The target was 16S rRNA (guanine(966)-N(2))-methyltransferase RsmD from Actinomycetota.

Target sequence: MRVVAGELRGRKIEAPEGKTTRPTTDKAREATFNALGSLGVVVDAHVVDAFAGSGALGIEALSRGAAHCTFIERNREALVVLQRNIDTLGLKDRATVVRGDALSQLVSVRKADIVLADPPYEFAQWDELLASTTADFVVAESDRDMTEELAGDGAAQKPAITGWEVTRVKRYGRAYVSFLQRLA

Starting minibinder sequence: QEELEEHLEELQRFFRHMKARYKVRLKEAGNADPDERKAFRKYYKRRFRRYRKLIREARREIRQ

Predicted structure:
């Protein structure tokens, strides 16, 4: 896959072995960052790429003017690829790579403006993720509209998530990308 | 034309939220670390200037 825009436009991003870029994923990343750009939230931001993988989301943010990105990744193979991408693209001075679970590590990231969260398909702990970050803005990719996730289902085991609102939702194939903003 | 007006409204809403959150975060930070507080305020001043510019530009496009 390639960086879509910014100072690194056109540069290659290697994916972990067995994971390839799908056209829908590239389209979603482009549209997501165009929307973030038009809202002015990326430039000079401290970004967290909470489920970093190859680092595509965080690298795109850095290319588009983010001040810094913390990449959280627990998988050893993905970390090797992520570190290589950061090195090859000359991003070491603006990147921190953290090996670990996103929920555990988010509580330790004190300076965060935006969390980019593209978790594995089975991830369901959105309440814990939103509780763990100090950021006011979260970009969530999921198989569900995050409006439904915030509303819960009326059962005690899945209560509503409060303190946040969904300000934008776009569908790309079977994926939803939601913008969540912390209530004032 | 309608898309441009929706974009302007989105920018204005986001800017209002950011200002409200700034006041809350500034209050939460207190005066425990003066250097961190100065950097925090400088960061938000820069972002506010950027949003004012984006809003002015969006208004110009609507009038064109």

All structures and changes in binding were computed, not measured.

Trial 1 introduced Y43R in binder helix 2, where the tyrosine had contacted and hydrogen-bonded to target D113. Predicted binding was greatly improved, and the variant became the reference. The arginine formed a salt bridge with D113 and lay against target H46, suggesting that a positive charge suited this acidic loop position.

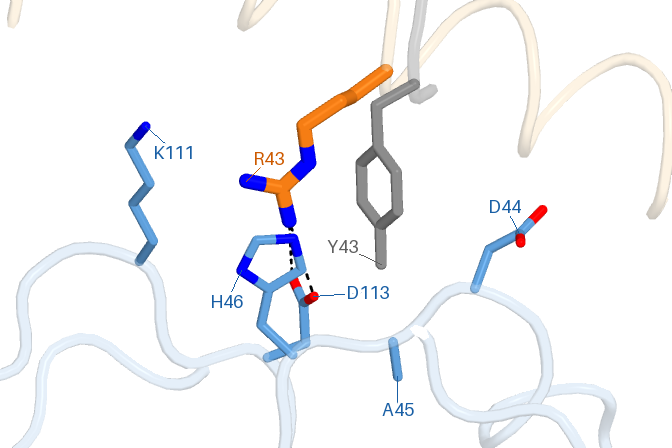
Y43R near target H46 and D113, with the old side chain in gray, the new one in orange and target residues in blue. These views use one predicted model apiece and draw its polar contacts as dashes; a bond that most other predictions lack is treated as absent in the text.

Trial 2 combined F14V, H17L and R21T in helix 1. F14 had contacted target V41, F137 and Q181, H17 had hydrogen-bonded to Q181, and R21 had formed a salt bridge with D136. Together, the substitutions were expected to lower affinity sharply. The binder could not be placed reliably, and the loss could not be assigned to any one substitution.

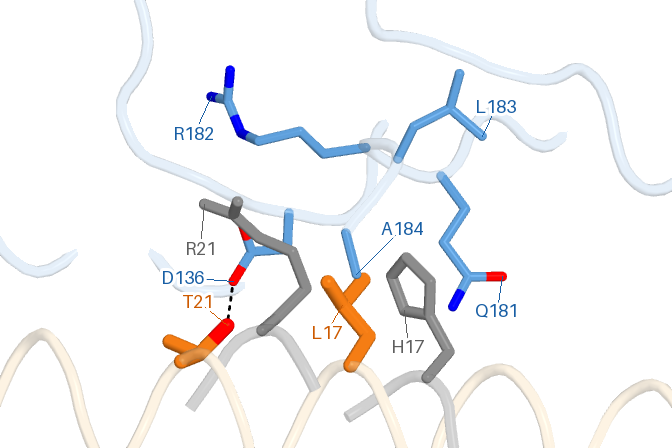
R21T and H17L near target D136, Q181 and A184.

Trial 3 tested H17L alone, replacing the histidine that hydrogen-bonded to target Q181. Affinity was predicted to be compromised. Leucine still touched Q181 but could not hydrogen-bond to it, and binder Y51 lost its bond to the target V41 backbone. These polar losses may have mattered in this background.

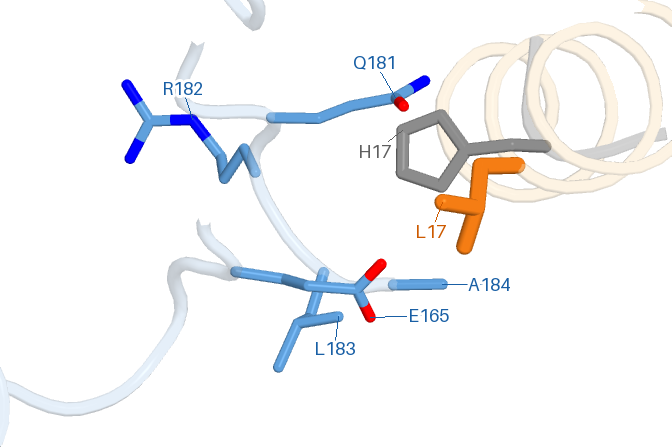
H17L near target E165, Q181 and A184.

Trial 4 made F14N, where the aromatic ring had rested against target V41, F137 and Q181. Modelled binding was severely impaired. Asparagine only grazed target L39 and Q181, while binder R43 lost its salt bridge and Y51 lost hydrogen bonds. A small polar side chain probably could not cover this largely hydrophobic patch.

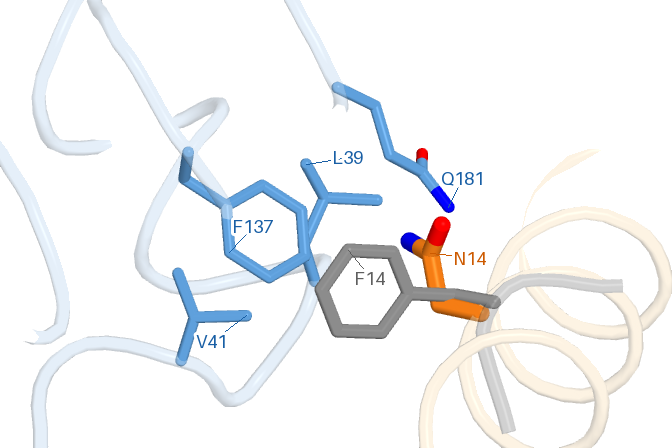
F14N near target L39, V41, F137 and Q181.

Trial 5 made E10L in helix 1. The glutamate touched target L39 and, in the starting design, had also paired with target R168. The substitution was expected to reduce affinity greatly. Leucine made only marginal contact with either residue, so the binder apparently gave up a favorable charge without a hydrophobic gain.

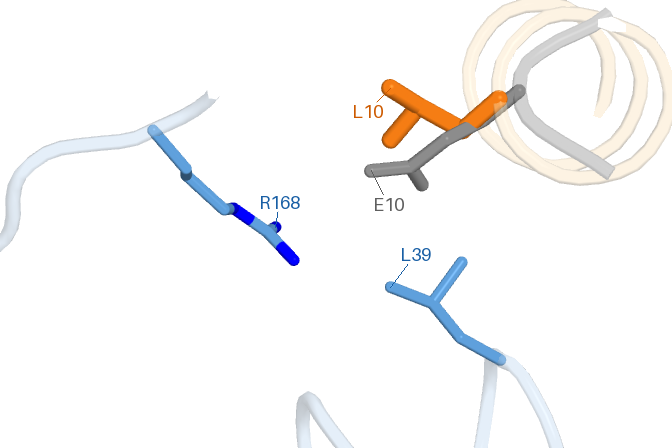
E10L near target L39 and R168.

Trial 6 combined E36R, R43M and R50F in helix 2. E36 and R43 had formed salt bridges with target K111 and D113, respectively, and R50 had contacted target V43 and the G40 backbone. Predicted affinity was heavily compromised, and no dependable binding arrangement emerged. Lost charge complementarity was a plausible cause, although the individual effects were unresolved.

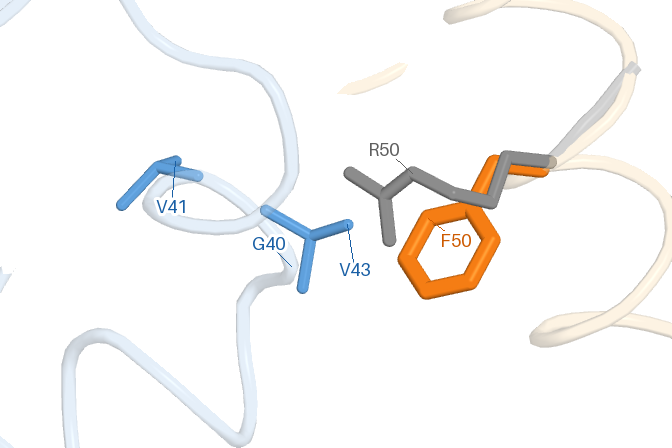
R50F near target G40, V41 and V43, with the variant laid onto the earlier design's pose.

Trial 7 introduced R25W in helix 1, where arginine had paired with target D136 and hydrogen-bonded to the T134 backbone. In computed binding, the variant was impaired. Tryptophan lay against target K111 instead, and binder R21 took up the bond to T134 while losing contact with R182 and A184. The ring probably could not compensate for the missing salt bridge.

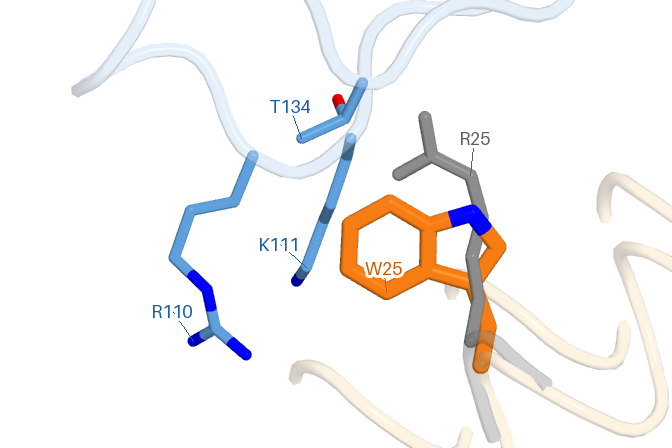
R25W near target R110, K111 and T134, with the old binder laid onto the new pose.

Trial 8 replaced H17, the hydrogen-bond partner of target Q181, through H17N. The substitution was expected to leave affinity about the same, and the reference was retained. Asparagine touched Q181 and hydrogen-bonded to the backbone of target R182 and A184, which may have offset the lost interaction.

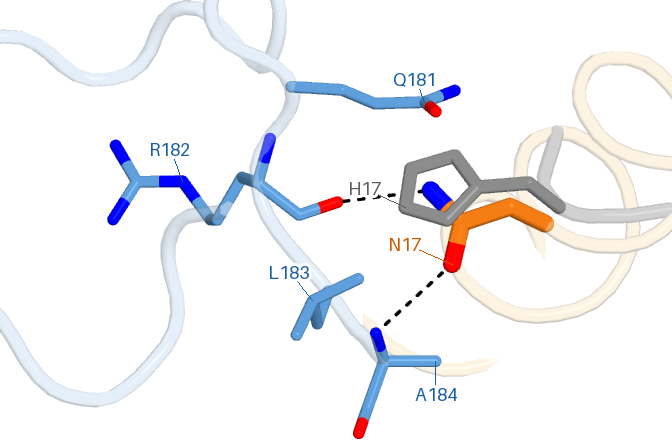
H17N near target Q181, R182 and A184.

Trial 9 made E10K, reversing the charge of the side chain that touched target L39. Predicted affinity was compromised. Lysine preserved that contact, while binder R25 shifted from target T134 and D136 to A112 and D113. Both replacements of E10 were consistent with a preference for an acid near target R168, though the contacts did not explain why leucine fared worse than lysine.

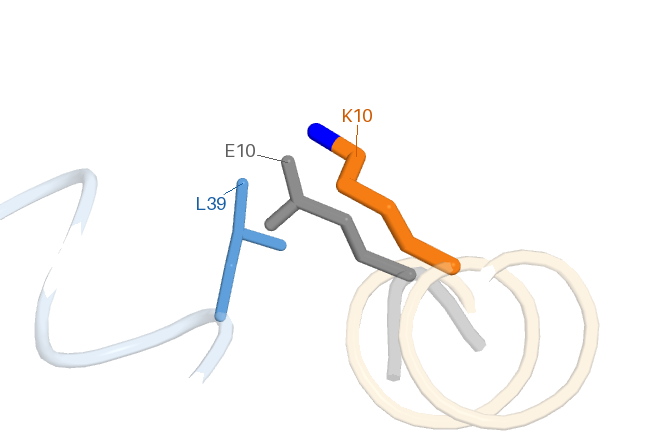
E10K beside target L39.

Trial 10 introduced M18F in helix 1, at a position without persistent target contact. Binding was predicted to be improved, and the variant, carrying Y43R and M18F, became the reference. F18 also lacked persistent contact, but binder H7 gained a hydrogen bond to the target S38 backbone, F14 reached L39 and H17 reached D136, while some other contacts were lost. The benefit was probably indirect, perhaps through the seating of the helix.

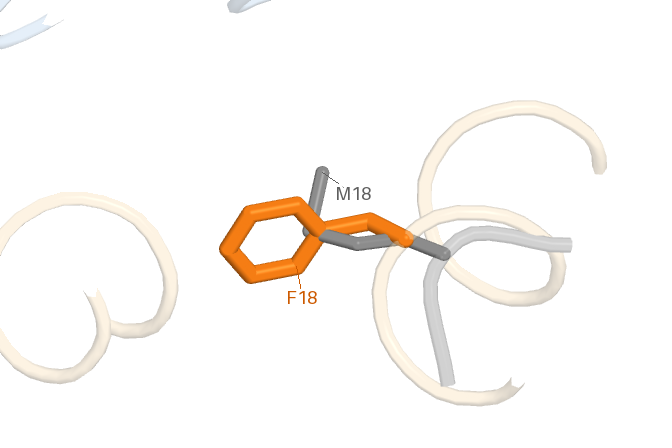
M18F, with no target residue close enough to be drawn.

Trial 11 made F14I, where the ring now contacted target L39, V41, F137 and T167. The substitution was expected to lower affinity. Isoleucine retained only L39, and binder H7 lost its bond to S38. In these surroundings, the shorter side chain apparently covered too little of the hydrophobic patch.

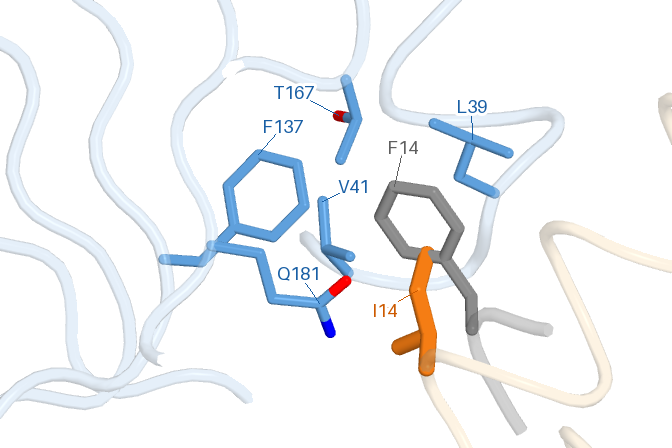
F14I near target L39, V41, F137 and T167.

Trial 12 tested R21T alone. The arginine had formed a salt bridge with target D136 and touched A184, while lying near the similarly charged R182. Modelled affinity was severely compromised. Threonine scarcely reached D136, and binder Y51 lost its interactions with target L39 and G40. The salt bridge evidently outweighed any repulsion from R182, and its loss may also have contributed in trial 2.

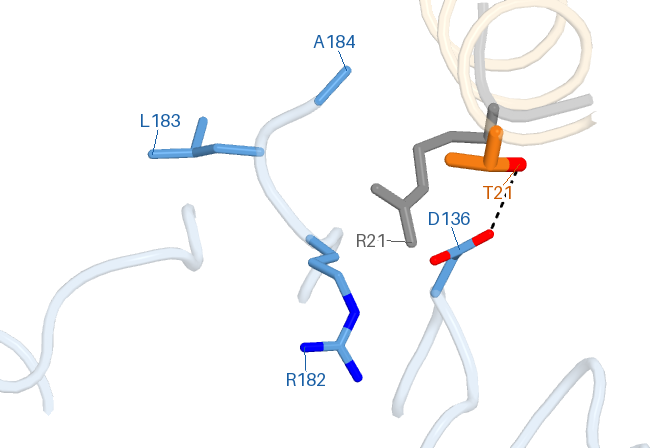
R21T near target D136, R182 and A184.

Trial 13 combined H7L, R43L and R46N. H7 had hydrogen-bonded to the target S38 backbone, R43 had engaged target D44, H46 and D113, and R46 had formed a salt bridge with D44. Predicted binding was greatly impaired, and the position of the binder became uncertain. Removing positive charge opposite the aspartates was a likely factor, but none of these substitutions was tested separately.

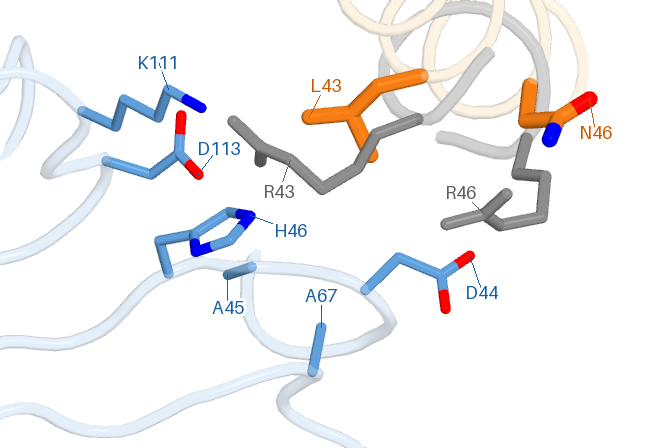
R43L and R46N near target D44, H46 and D113.

Trial 14 repeated H17L, now in the presence of F18. The histidine had touched target D136, Q181 and A184 and hydrogen-bonded to Q181 and the R182 backbone. The substitution was expected to leave affinity essentially intact, and the reference did not change. Leucine kept only the A184 contact, while binder R13 gained a salt bridge with target E165, possibly in compensation. The contrast with trial 3 suggested that the value of hydrogen bonding here depended on neighboring residues.

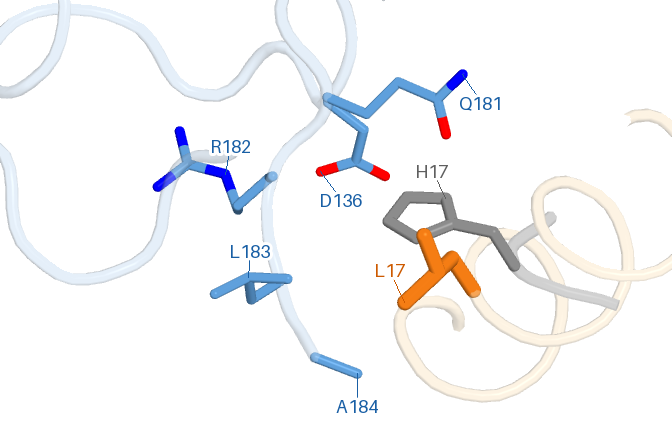
H17L near target D136, Q181 and A184.

Trial 15 combined F14I, H17L and Y51Q. F14 had covered target L39, V41, F137 and T167, and H17 had hydrogen-bonded to Q181 and the R182 backbone. Y51, in helix 2, had touched target G40 and bonded to the L39 backbone. Predicted affinity was greatly improved, and the variant became the reference. I14 contacted L39, V41 and F137, L17 contacted D136, F137, Q181 and A184, and Q51 preserved the backbone bond. Binder F18 now also reached F137, suggesting that the nonpolar side chains fitted around that ring as a group. Neither F14I nor H17L had helped alone, but Y51Q was never isolated, so its effect could not be separated from cooperation among the substitutions.

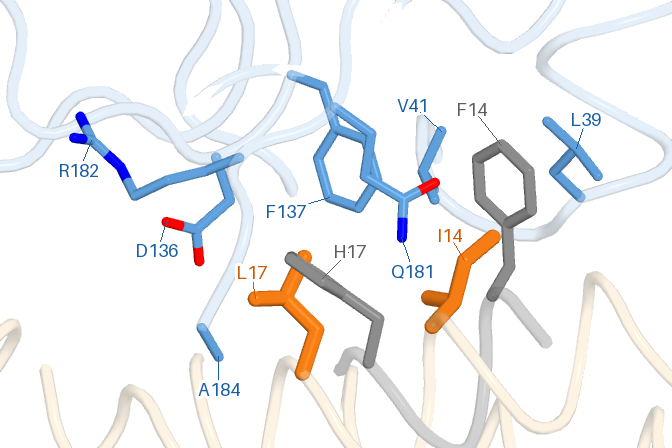
H17L and F14I near target L39, V41, F137 and Q181.

This variant was the best overall. It carried F14I, H17L, M18F, Y43R and Y51Q, had a confidently modelled interface, and was predicted to bind far better than the starting design.

Final sequence: QEELEEHLEELQRIFRLFKARYKVRLKEAGNADPDERKAFRKRYKRRFRRQRKLIREARREIRQ

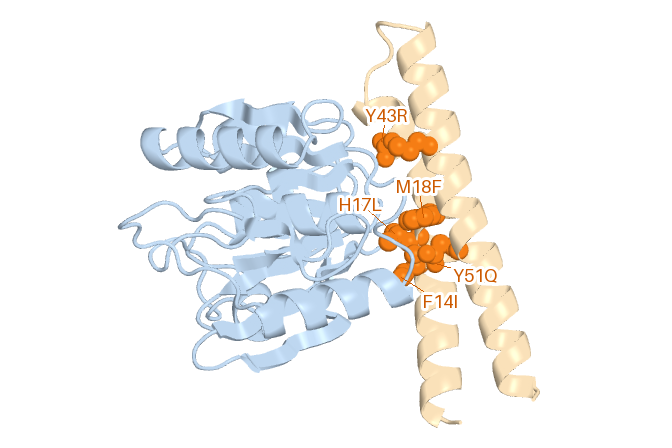
The final complex, with the target in pale blue, the binder in pale orange and side chains that differ from the start as orange spheres.

Overall, the predictions favored nonpolar coverage of target L39, V41 and F137, bordered by complementary charges. Binder L11, I14, L17 and F18 supplied that coverage. Position 14 needed a sizeable hydrophobic side chain, with isoleucine favored over phenylalanine only alongside L17 and Q51, while position 17 accepted polar or nonpolar residues depending on context.

Arginine was favored at binder positions 21 and 25, facing target D136, and at 43, facing D113, and glutamate was favored at position 10, near target R168. In the final model, binder R46, R47 and R50 added salt bridges to target D44 or D113, E36 paired with K111, and H7 and Q51 bonded to the backbone of S38 and L39, although their separate contributions were untested. The predictions argued against a small polar residue at position 14, leucine or lysine at position 10, and uncharged replacements for the arginines facing the target's aspartates.